The target was an amino acid decarboxylase from Bacillaceae, or possibly one domain of it, with the sequence: MFEIIDKKAVMDIRERVAKGEHPRREILNFIKAAPVGTIFEIHLPHRGEPLIANLQSFGMNVIVNEIEPMHFRLMAVKLAEL

The starting design was a 72-residue minibinder: SEEEKRRFRELMWRIFEMIQLLIDGKEEEFEETFRSFSGEERRVALAFVENYPEFFTPEQQRRLLEAMERLS

A model of the two together, with the target as the first chain:
């Protein structure tokens, strides 16, 4: 679940992904509903290529940082209505 | 218009890919890509880096801005 503060939404799905969950659709649906200008921060145990591809198909883009092994931070911003 | 929206998406795609190159340490590829941008495209890229510091560490932002100014 995203936590929202001042148009910034943060979600850490590292434990869920480790347990075999793939909340891609939950994330995409939330982003579709969010206001333009919202910044998204998603924490993953891997680089997240499938999620990135889905966001790109929506016309969104991502900057990825490797914080440490098994901890990647994906940053995106909703610049226009989807 | 739909064409304007498509062009904007394509530009932002190129900008994000370019920024990711520098973040990943691929400086030559970053420079090649930035040099391929028009003056307008370069200004949009610079504005993004300046206005969205949350995407970067301070070092990454500094490196991006320095590189973009040097290559402009």
């Amino acid at each position: 679940m995203f936590e929202i503060i001042d148009k910034k939404a943060v979600m850490d799905i590292r434990e869920r992904v480790a347990k075999g969950e793939h909340p891609r659709r939950e994330i995409l649906n939330f982003i579709k509903a969010a206001p333009v200008g919202t910044i998204f921060e998603i924490h993953l145990p891997h680089r997240g290529e499938p999620l990135i591809a889905n966001l790109q198909s929506f016309g969104m883009n991502v900057i990825v940082n490797e914080i440490e092994p098994m901890h990647f931070r994906l940053m995106a911003v909703k610049l226009a209505e989807l | 218009s739909e064409e304007e929206k498509r062009r904007f998406r394509e530009l932002m795609w190129r900008i994000f890919e370019m920024i990711q190159l520098l973040i990943d340490g691929k400086e030559e590829e970053f420079e090649e890509t930035f040099r391929s941008f028009s003056g307008e495209e370069r200004r949009v890229a610079l504005a993004f880096v300046e206005n969205y510091p949350e995407f970067f560490t301070p070092e990454q932002q500094r490196r991006l801005l320095e590189a973009m100014e040097r290559l402009s």

Nothing was tested at the bench, so all structures and effects on binding are computed predictions.

The first round introduced Phe8Asp/Phe16Trp/Phe56Leu, and the predicted effect on affinity was strongly detrimental. In the binder's first helix, Phe8 had rested on target Leu79, a hydrophobic contact that the short, charged aspartate did not keep. Trp16 retained target Asn61, Val62 and Ile63 and also reached Ala76 and Val77, while loop position 56 only grazed target Arg73 either way. The damage could not be divided among the replacements, and the starting design remained the running best.

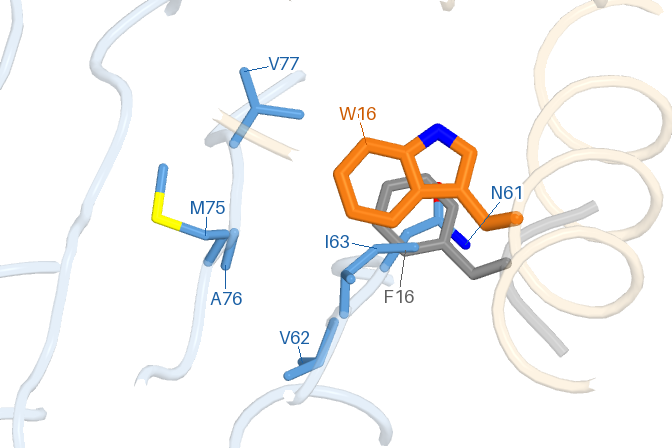
Phe16Trp, with the old side chain in gray, the new one in orange and target residues, including Asn61, Ile63 and Val77, in blue. The close-ups each come from a single predicted structure, whose polar contacts are dashed; the discussion ignores those that don't recur across predictions.

Once Phe55Met was introduced in round two, the design became a tighter binder in the model. This loop residue still lay against target Ile39, Met75, Ala76 and Val77, but gave up Ile63 and a backbone hydrogen bond to Asn65. Binder Ile23 now met target Ile63 and binder Phe48 reached target Val77 and Leu79, although binder Tyr52 left target Ile39. The flexible methionine may have let other hydrophobic side chains settle onto the target's strands. This variant became the running best.

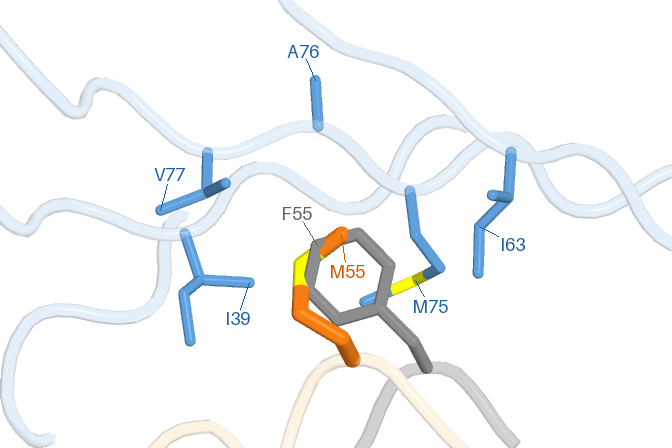
Phe55Met beside target Ile39, Ile63, Met75, Ala76 and Val77.

When Phe16Trp was modeled alone in round three, the complex was greatly destabilized. Tryptophan touched the same target residues as phenylalanine, namely Asn61, Val62, Ile63 and Val77, while binder Phe48 lost target Leu79 and binder Tyr52 regained target Ile39. These small changes hardly explained the result, though the larger indole ring may have fitted poorly against the strands.

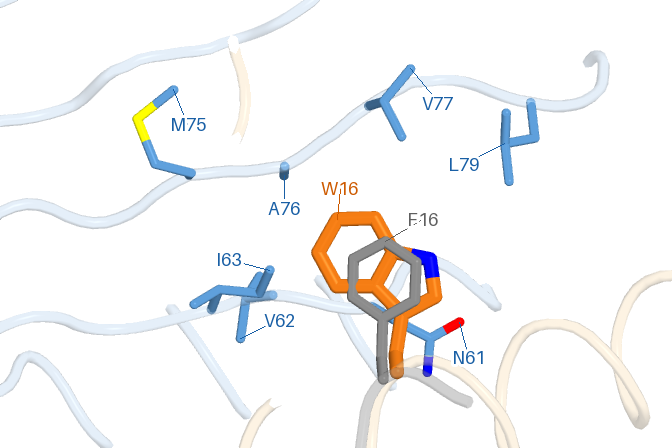
Phe16Trp among target residues including Asn61, Val62, Ile63 and Val77.

The Arg7Glu variant of round four was predicted to bind about as well as the running best and was not kept. Neither side chain at this first-helix position made a lasting contact with the target, which probably explained why reversing the charge mattered so little.

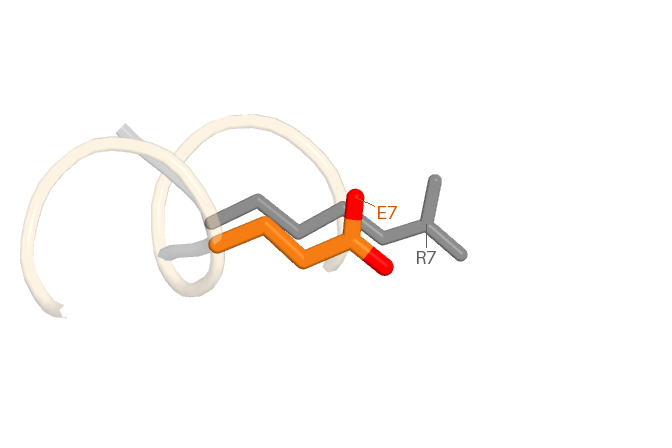
Arg7Glu, with no target residue near enough to be drawn.

For Asp24Tyr, in round five, the computed effect on affinity was severely detrimental. Asp24, in the first helix, had formed a salt bridge with target Arg47, whereas the neutral tyrosine only brushed target Val62 and Val64. The binder shifted, bringing its Phe8 against target Phe2 and Ile4, and its Gln20 lost a hydrogen bond to the backbone of target Val64. The charge pair had probably helped hold the helix in register.

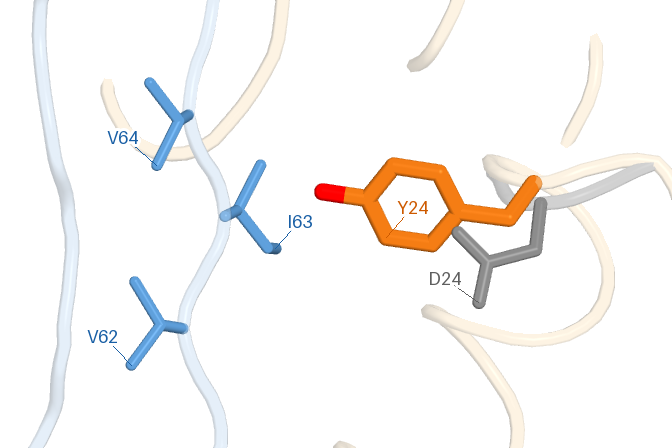
Asp24Tyr near target Val62, Ile63 and Val64, with the old binder superimposed on the new pose.

With Phe48Trp in round six, the design became a weaker binder by prediction. From the third helix, phenylalanine had covered target Val77 and Leu79, but tryptophan kept only Val77, and binder Tyr52 lost its hold on both. The bulkier ring may have disturbed the packing that these neighbors shared.

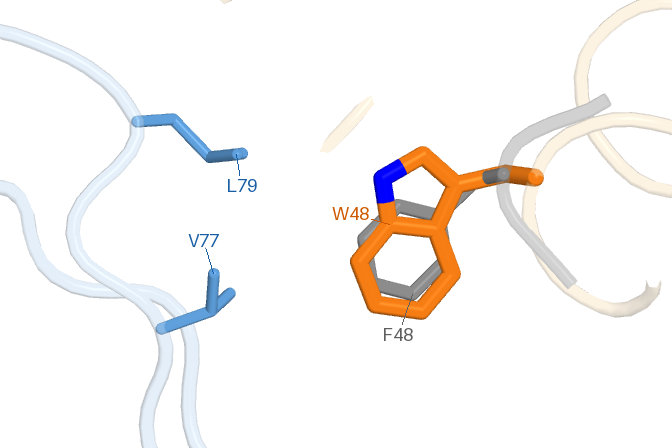
Phe48Trp beside target Val77 and Leu79.

When Ile23Met/Glu54Arg/Gln60Arg was modeled in round seven, the complex was sharply destabilized. The binder could not be placed reliably, so its new contacts were unknown. Previously, its Ile23 had touched target Ile63, its loop residue Glu54 had touched target Ile39, and its fourth-helix Gln60 had hydrogen-bonded to target Asn65. The added arginines may have been unwelcome near target Lys8 and Arg73, although no replacement was tested separately.

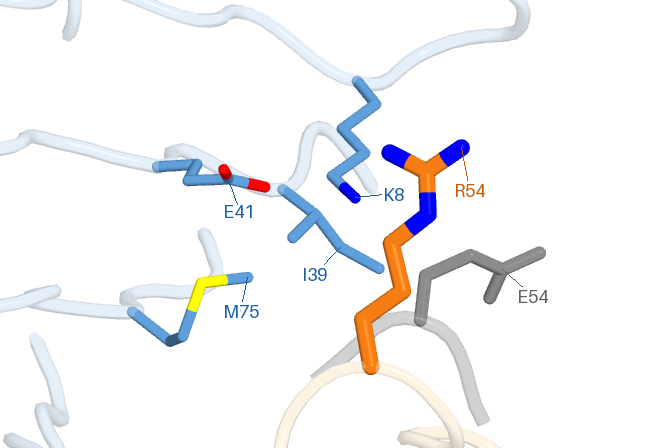
Glu54Arg near target Lys8, Ile39, Glu41 and Met75, with the variant superimposed on the earlier pose.

In round eight, the Phe16Ile/Glu54Ser/Met55Phe variant was expected to bind about as well as the running best, which it did not replace. Ile16 kept target Asn61, Val62 and Ile63 but no longer reached Val77, and Ser54 only skimmed the surface. Phe55 recovered target Ile63 and made a backbone hydrogen bond to target Arg73. Binder Phe48 lost target Val77 and Leu79 while binder Arg9 gained target Leu79 and Ala80, so gains and losses may have canceled.

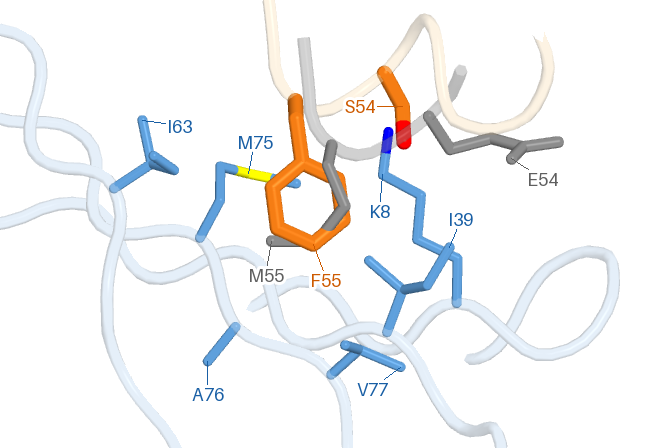
Met55Phe and Glu54Ser with target residues including Lys8, Ile39, Ile63 and Met75.

Round nine brought Phe16Tyr/Ile19Val/Gln60Leu, whose predicted effect on affinity was detrimental. Tyr16 traded packing against target Val77 for a hydrogen bond to its backbone, and Val19, in the first helix, kept target Ile63. Leu60, lacking a side-chain amide, lost the hydrogen bond to target Asn65, and binder Phe48 came away from target Val77 and Leu79. The new polar contact apparently did not repay these losses.

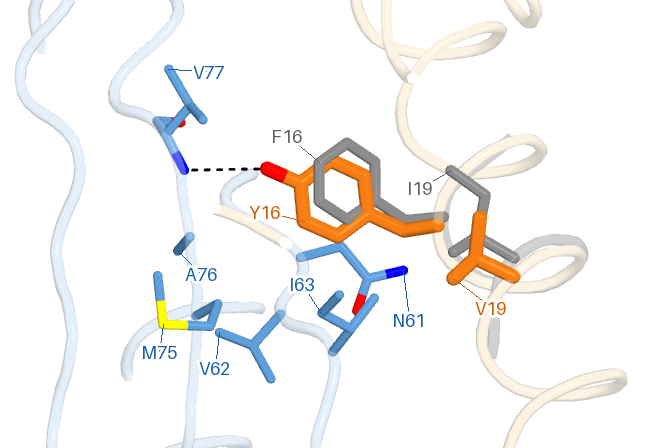
Phe16Tyr and Ile19Val with target residues including Asn61, Ile63 and Val77.

Once Ile19Arg/Asp24Thr/Glu54Asp was introduced in round ten, the design became a far weaker binder in the model. No trustworthy arrangement of the complex emerged. Arg19 put a charge where isoleucine had met hydrophobic target Ile63, and Thr24 could not form a salt bridge with target Arg47. Either was a plausible cause, and the shortening of binder Glu54 could not be judged separately.

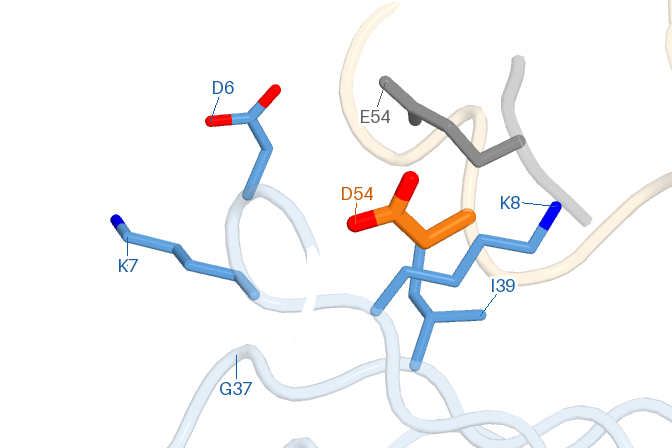
Glu54Asp near target Asp6, Lys7, Lys8 and Ile39, with the variant overlaid on the earlier pose.

When Phe8Trp/Phe16Tyr/Glu54Asp was modeled in round eleven, the complex was destabilized. Trp8 stayed on target Leu79, Tyr16 again hydrogen-bonded to the backbone of target Val77, and position 54 moved from target Ile39 to Lys8. Binder Glu17 gained a hydrogen bond to target Asn61, but binder Ile23 and Phe48 lost target Ile63 and Leu79, respectively. As in round nine, added hydrogen bonding seemed a poor exchange for hydrophobic packing.

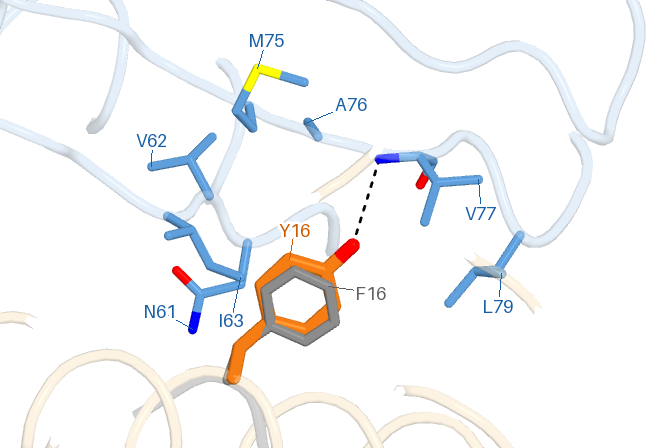
Phe16Tyr among target residues including Asn61, Ile63, Val77 and Leu79.

The Met12Leu/Trp13Phe/Met55Phe variant of round twelve was predicted to bind much worse. In the first helix, Leu12 preserved the contact with target Leu79, but Phe13 lost the tryptophan's packing against target Gln56 and scarcely reached Asn61. Phe55 gained target Ile63 and a backbone hydrogen bond to Arg73 while losing Ala76 and Val77, and binder Phe48 again disengaged. Since Met55Phe had been tolerated in round eight, suspicion fell on the helix replacements, though neither was isolated.

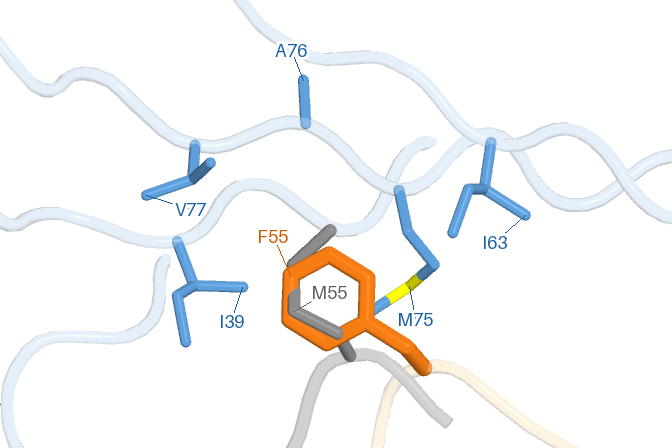
Met55Phe beside target Ile39, Ile63, Met75, Ala76 and Val77.

For Glu54Tyr, in round thirteen, no effect on affinity was expected, and the running best stood. The loop side chain exchanged target Ile39 for Lys8, suggesting that neither its negative charge nor its original contact was essential.

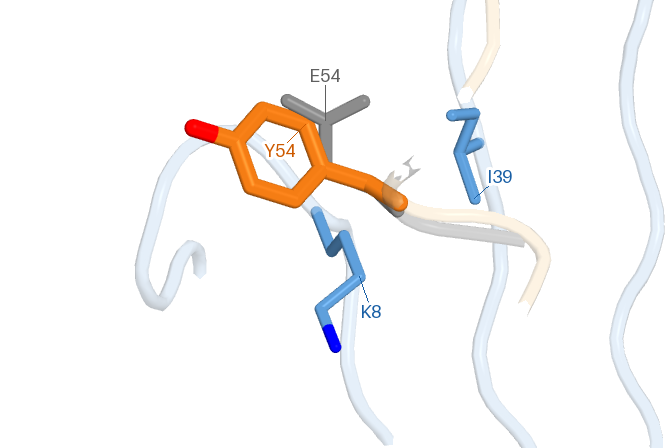
Glu54Tyr beside target Lys8 and Ile39.

With Phe16Leu/Ile23Leu/Tyr52Trp in round fourteen, predicted binding became far weaker. The model found no dependable placement from which to read contacts. Binder Phe16 and Ile23 had shared target Ile63, and the binder's loop residue Tyr52 had lain on target Val77 and Leu79. Reshaping them together may have spoiled the fit, even though the new side chains were all hydrophobic.

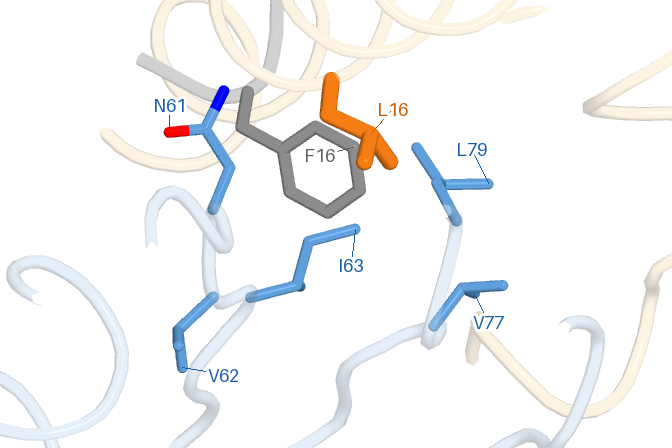
Phe16Leu with target Asn61, Val62, Ile63, Val77 and Leu79.

When Ile23Leu was modeled alone in round fifteen, the stability of the complex was essentially unaffected, and the replacement was not retained. Leucine, similar in size and hydrophobicity, kept target Ile63, while binder Gln60 gained a hydrogen bond to target Arg73 and binder Glu54 left target Ile39. This tolerance pointed to Phe16Leu, Tyr52Trp or the combination as the source of the preceding loss.

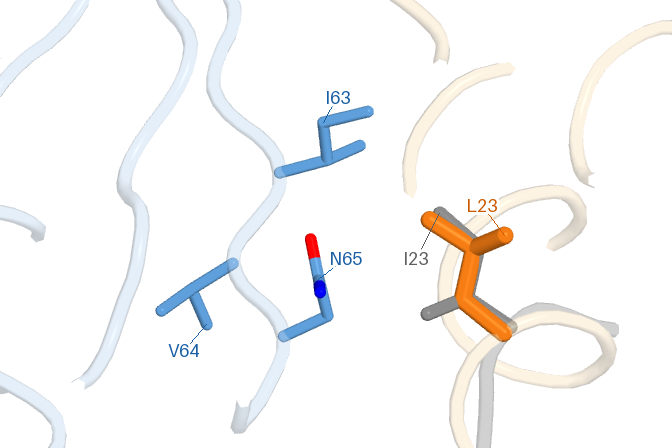
Ile23Leu beside target Ile63, Val64 and Asn65.

In round sixteen, the Phe16Tyr/Phe48Ile/Glu54Ile variant was computed to bind far worse. Tyr16 held only target Asn61 and Ile63, with no hydrogen bond this time, and the smaller Ile48 had no stable partner. Ile54 touched target Lys8 and Ile39, but binder Met12 and Tyr52 lost target Leu79, and binder Met55 lost target Ile39. Thinner packing around target Val77 and Leu79 probably contributed.

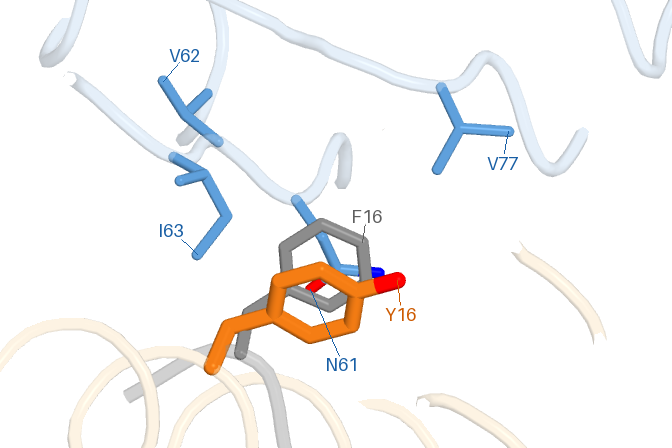
Phe16Tyr beside target Asn61, Val62, Ile63 and Val77.

Round seventeen brought Met55Phe/Phe56Tyr/Thr57Asn, whose predicted effect on affinity was beneficial. In this loop, Phe55 lay against target Ile39, Ile63 and Met75, giving up Ala76 and Val77. The more polar Tyr56 left target Ile63 and only brushed Asn65 and Arg73, while position 57 stayed at the fringe of target Arg73. Binder Ile23 and Phe48 lost their former partners, but binder Phe8 gained target Phe2 and binder Arg9 gained target Leu79 and Ala80. The local contacts did not explain the improvement, which may have come from a change in how the loop seated the helices. All three replacements were carried into the running best.

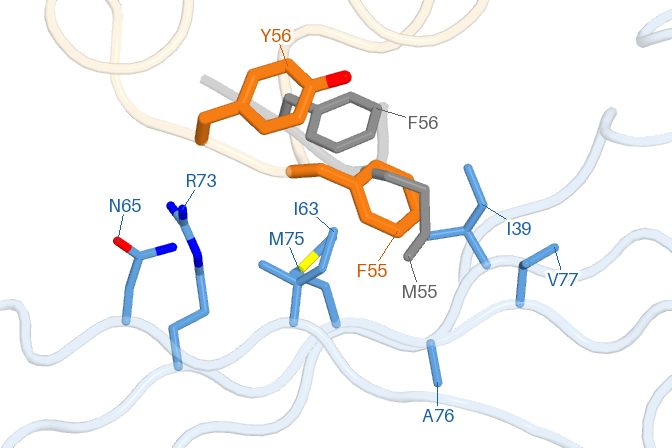
Met55Phe and Phe56Tyr with target residues including Ile39, Ile63, Asn65, Arg73 and Met75.

Once Glu17Leu/Phe48Val/Glu54Lys was introduced in round eighteen, the design became a much weaker binder by prediction, with no reliable position on the target. Beforehand, binder Glu17 in the first helix had grazed target Asn61, binder Phe48 had rested on target Phe2, and binder Glu54 had touched target Met75. Removing the aromatic ring or adding a positive charge near target Lys8 could each have contributed.

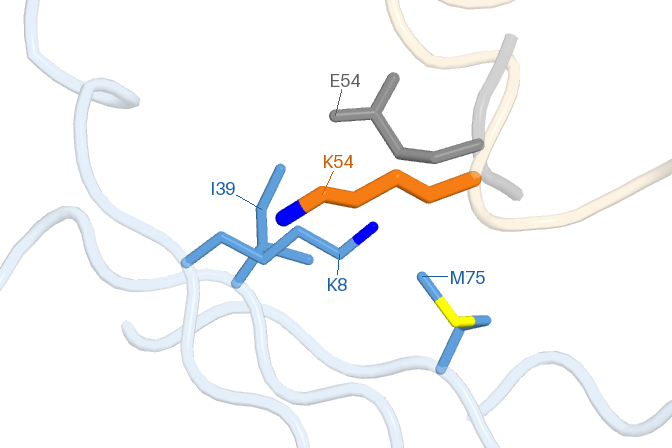
Glu54Lys near target Lys8, Ile39 and Met75, with the variant overlaid on the earlier pose.

The best design overall was that of round seventeen: SEEEKRRFRELMWRIFEMIQLLIDGKEEEFEETFRSFSGEERRVALAFVENYPEFYNPEQQRRLLEAMERLS

It was predicted to bind far better than the starting design, with a confidently modeled interface. Because position 55 had returned to phenylalanine, the net change was only Phe56Tyr/Thr57Asn, a pair whose separate contributions remained unknown.

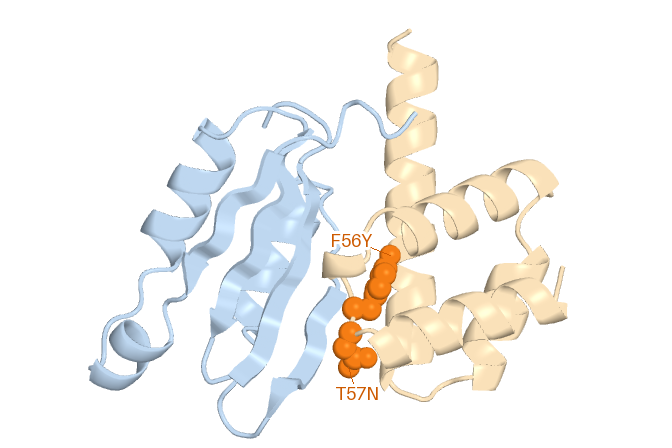
The whole final complex, with the target in pale blue, the binder in pale orange and the side chains that differ from the start as orange spheres.

Taken together, the predictions favored a binder that covered the target's hydrophobic strands and adjoining loops with well-fitted side chains. In the first helix, this meant Phe8 and Met12 on target Phe2 and Leu79, the large Trp13 ring beside target Gln56 and Asn61, and the nonpolar Phe16 and Ile19 over target Ile63. Binder Phe48 and Tyr52 supplied aromatic packing on target Phe2, with Tyr52 also hydrogen-bonding to the backbone of target Phe2 and Ile5. Position 55 suited phenylalanine or methionine against target Ile39 and Met75, and the best loop followed Phe55 with Tyr56 and Asn57. The polar contacts worth preserving joined binder Asp24, Gln20 and Gln60 to target Arg47, the Val64 backbone and Asn65, respectively.

The predictions tolerated Arg7Glu, Ile23Leu and Glu54Tyr but disfavored tryptophan at binder positions 16 and 48 and tyrosine in place of the acid at 24. Tyrosine at 16, arginine at 19, smaller aliphatic residues at 48 and a positive charge at 54 were also suspect, although each appeared only alongside other replacements.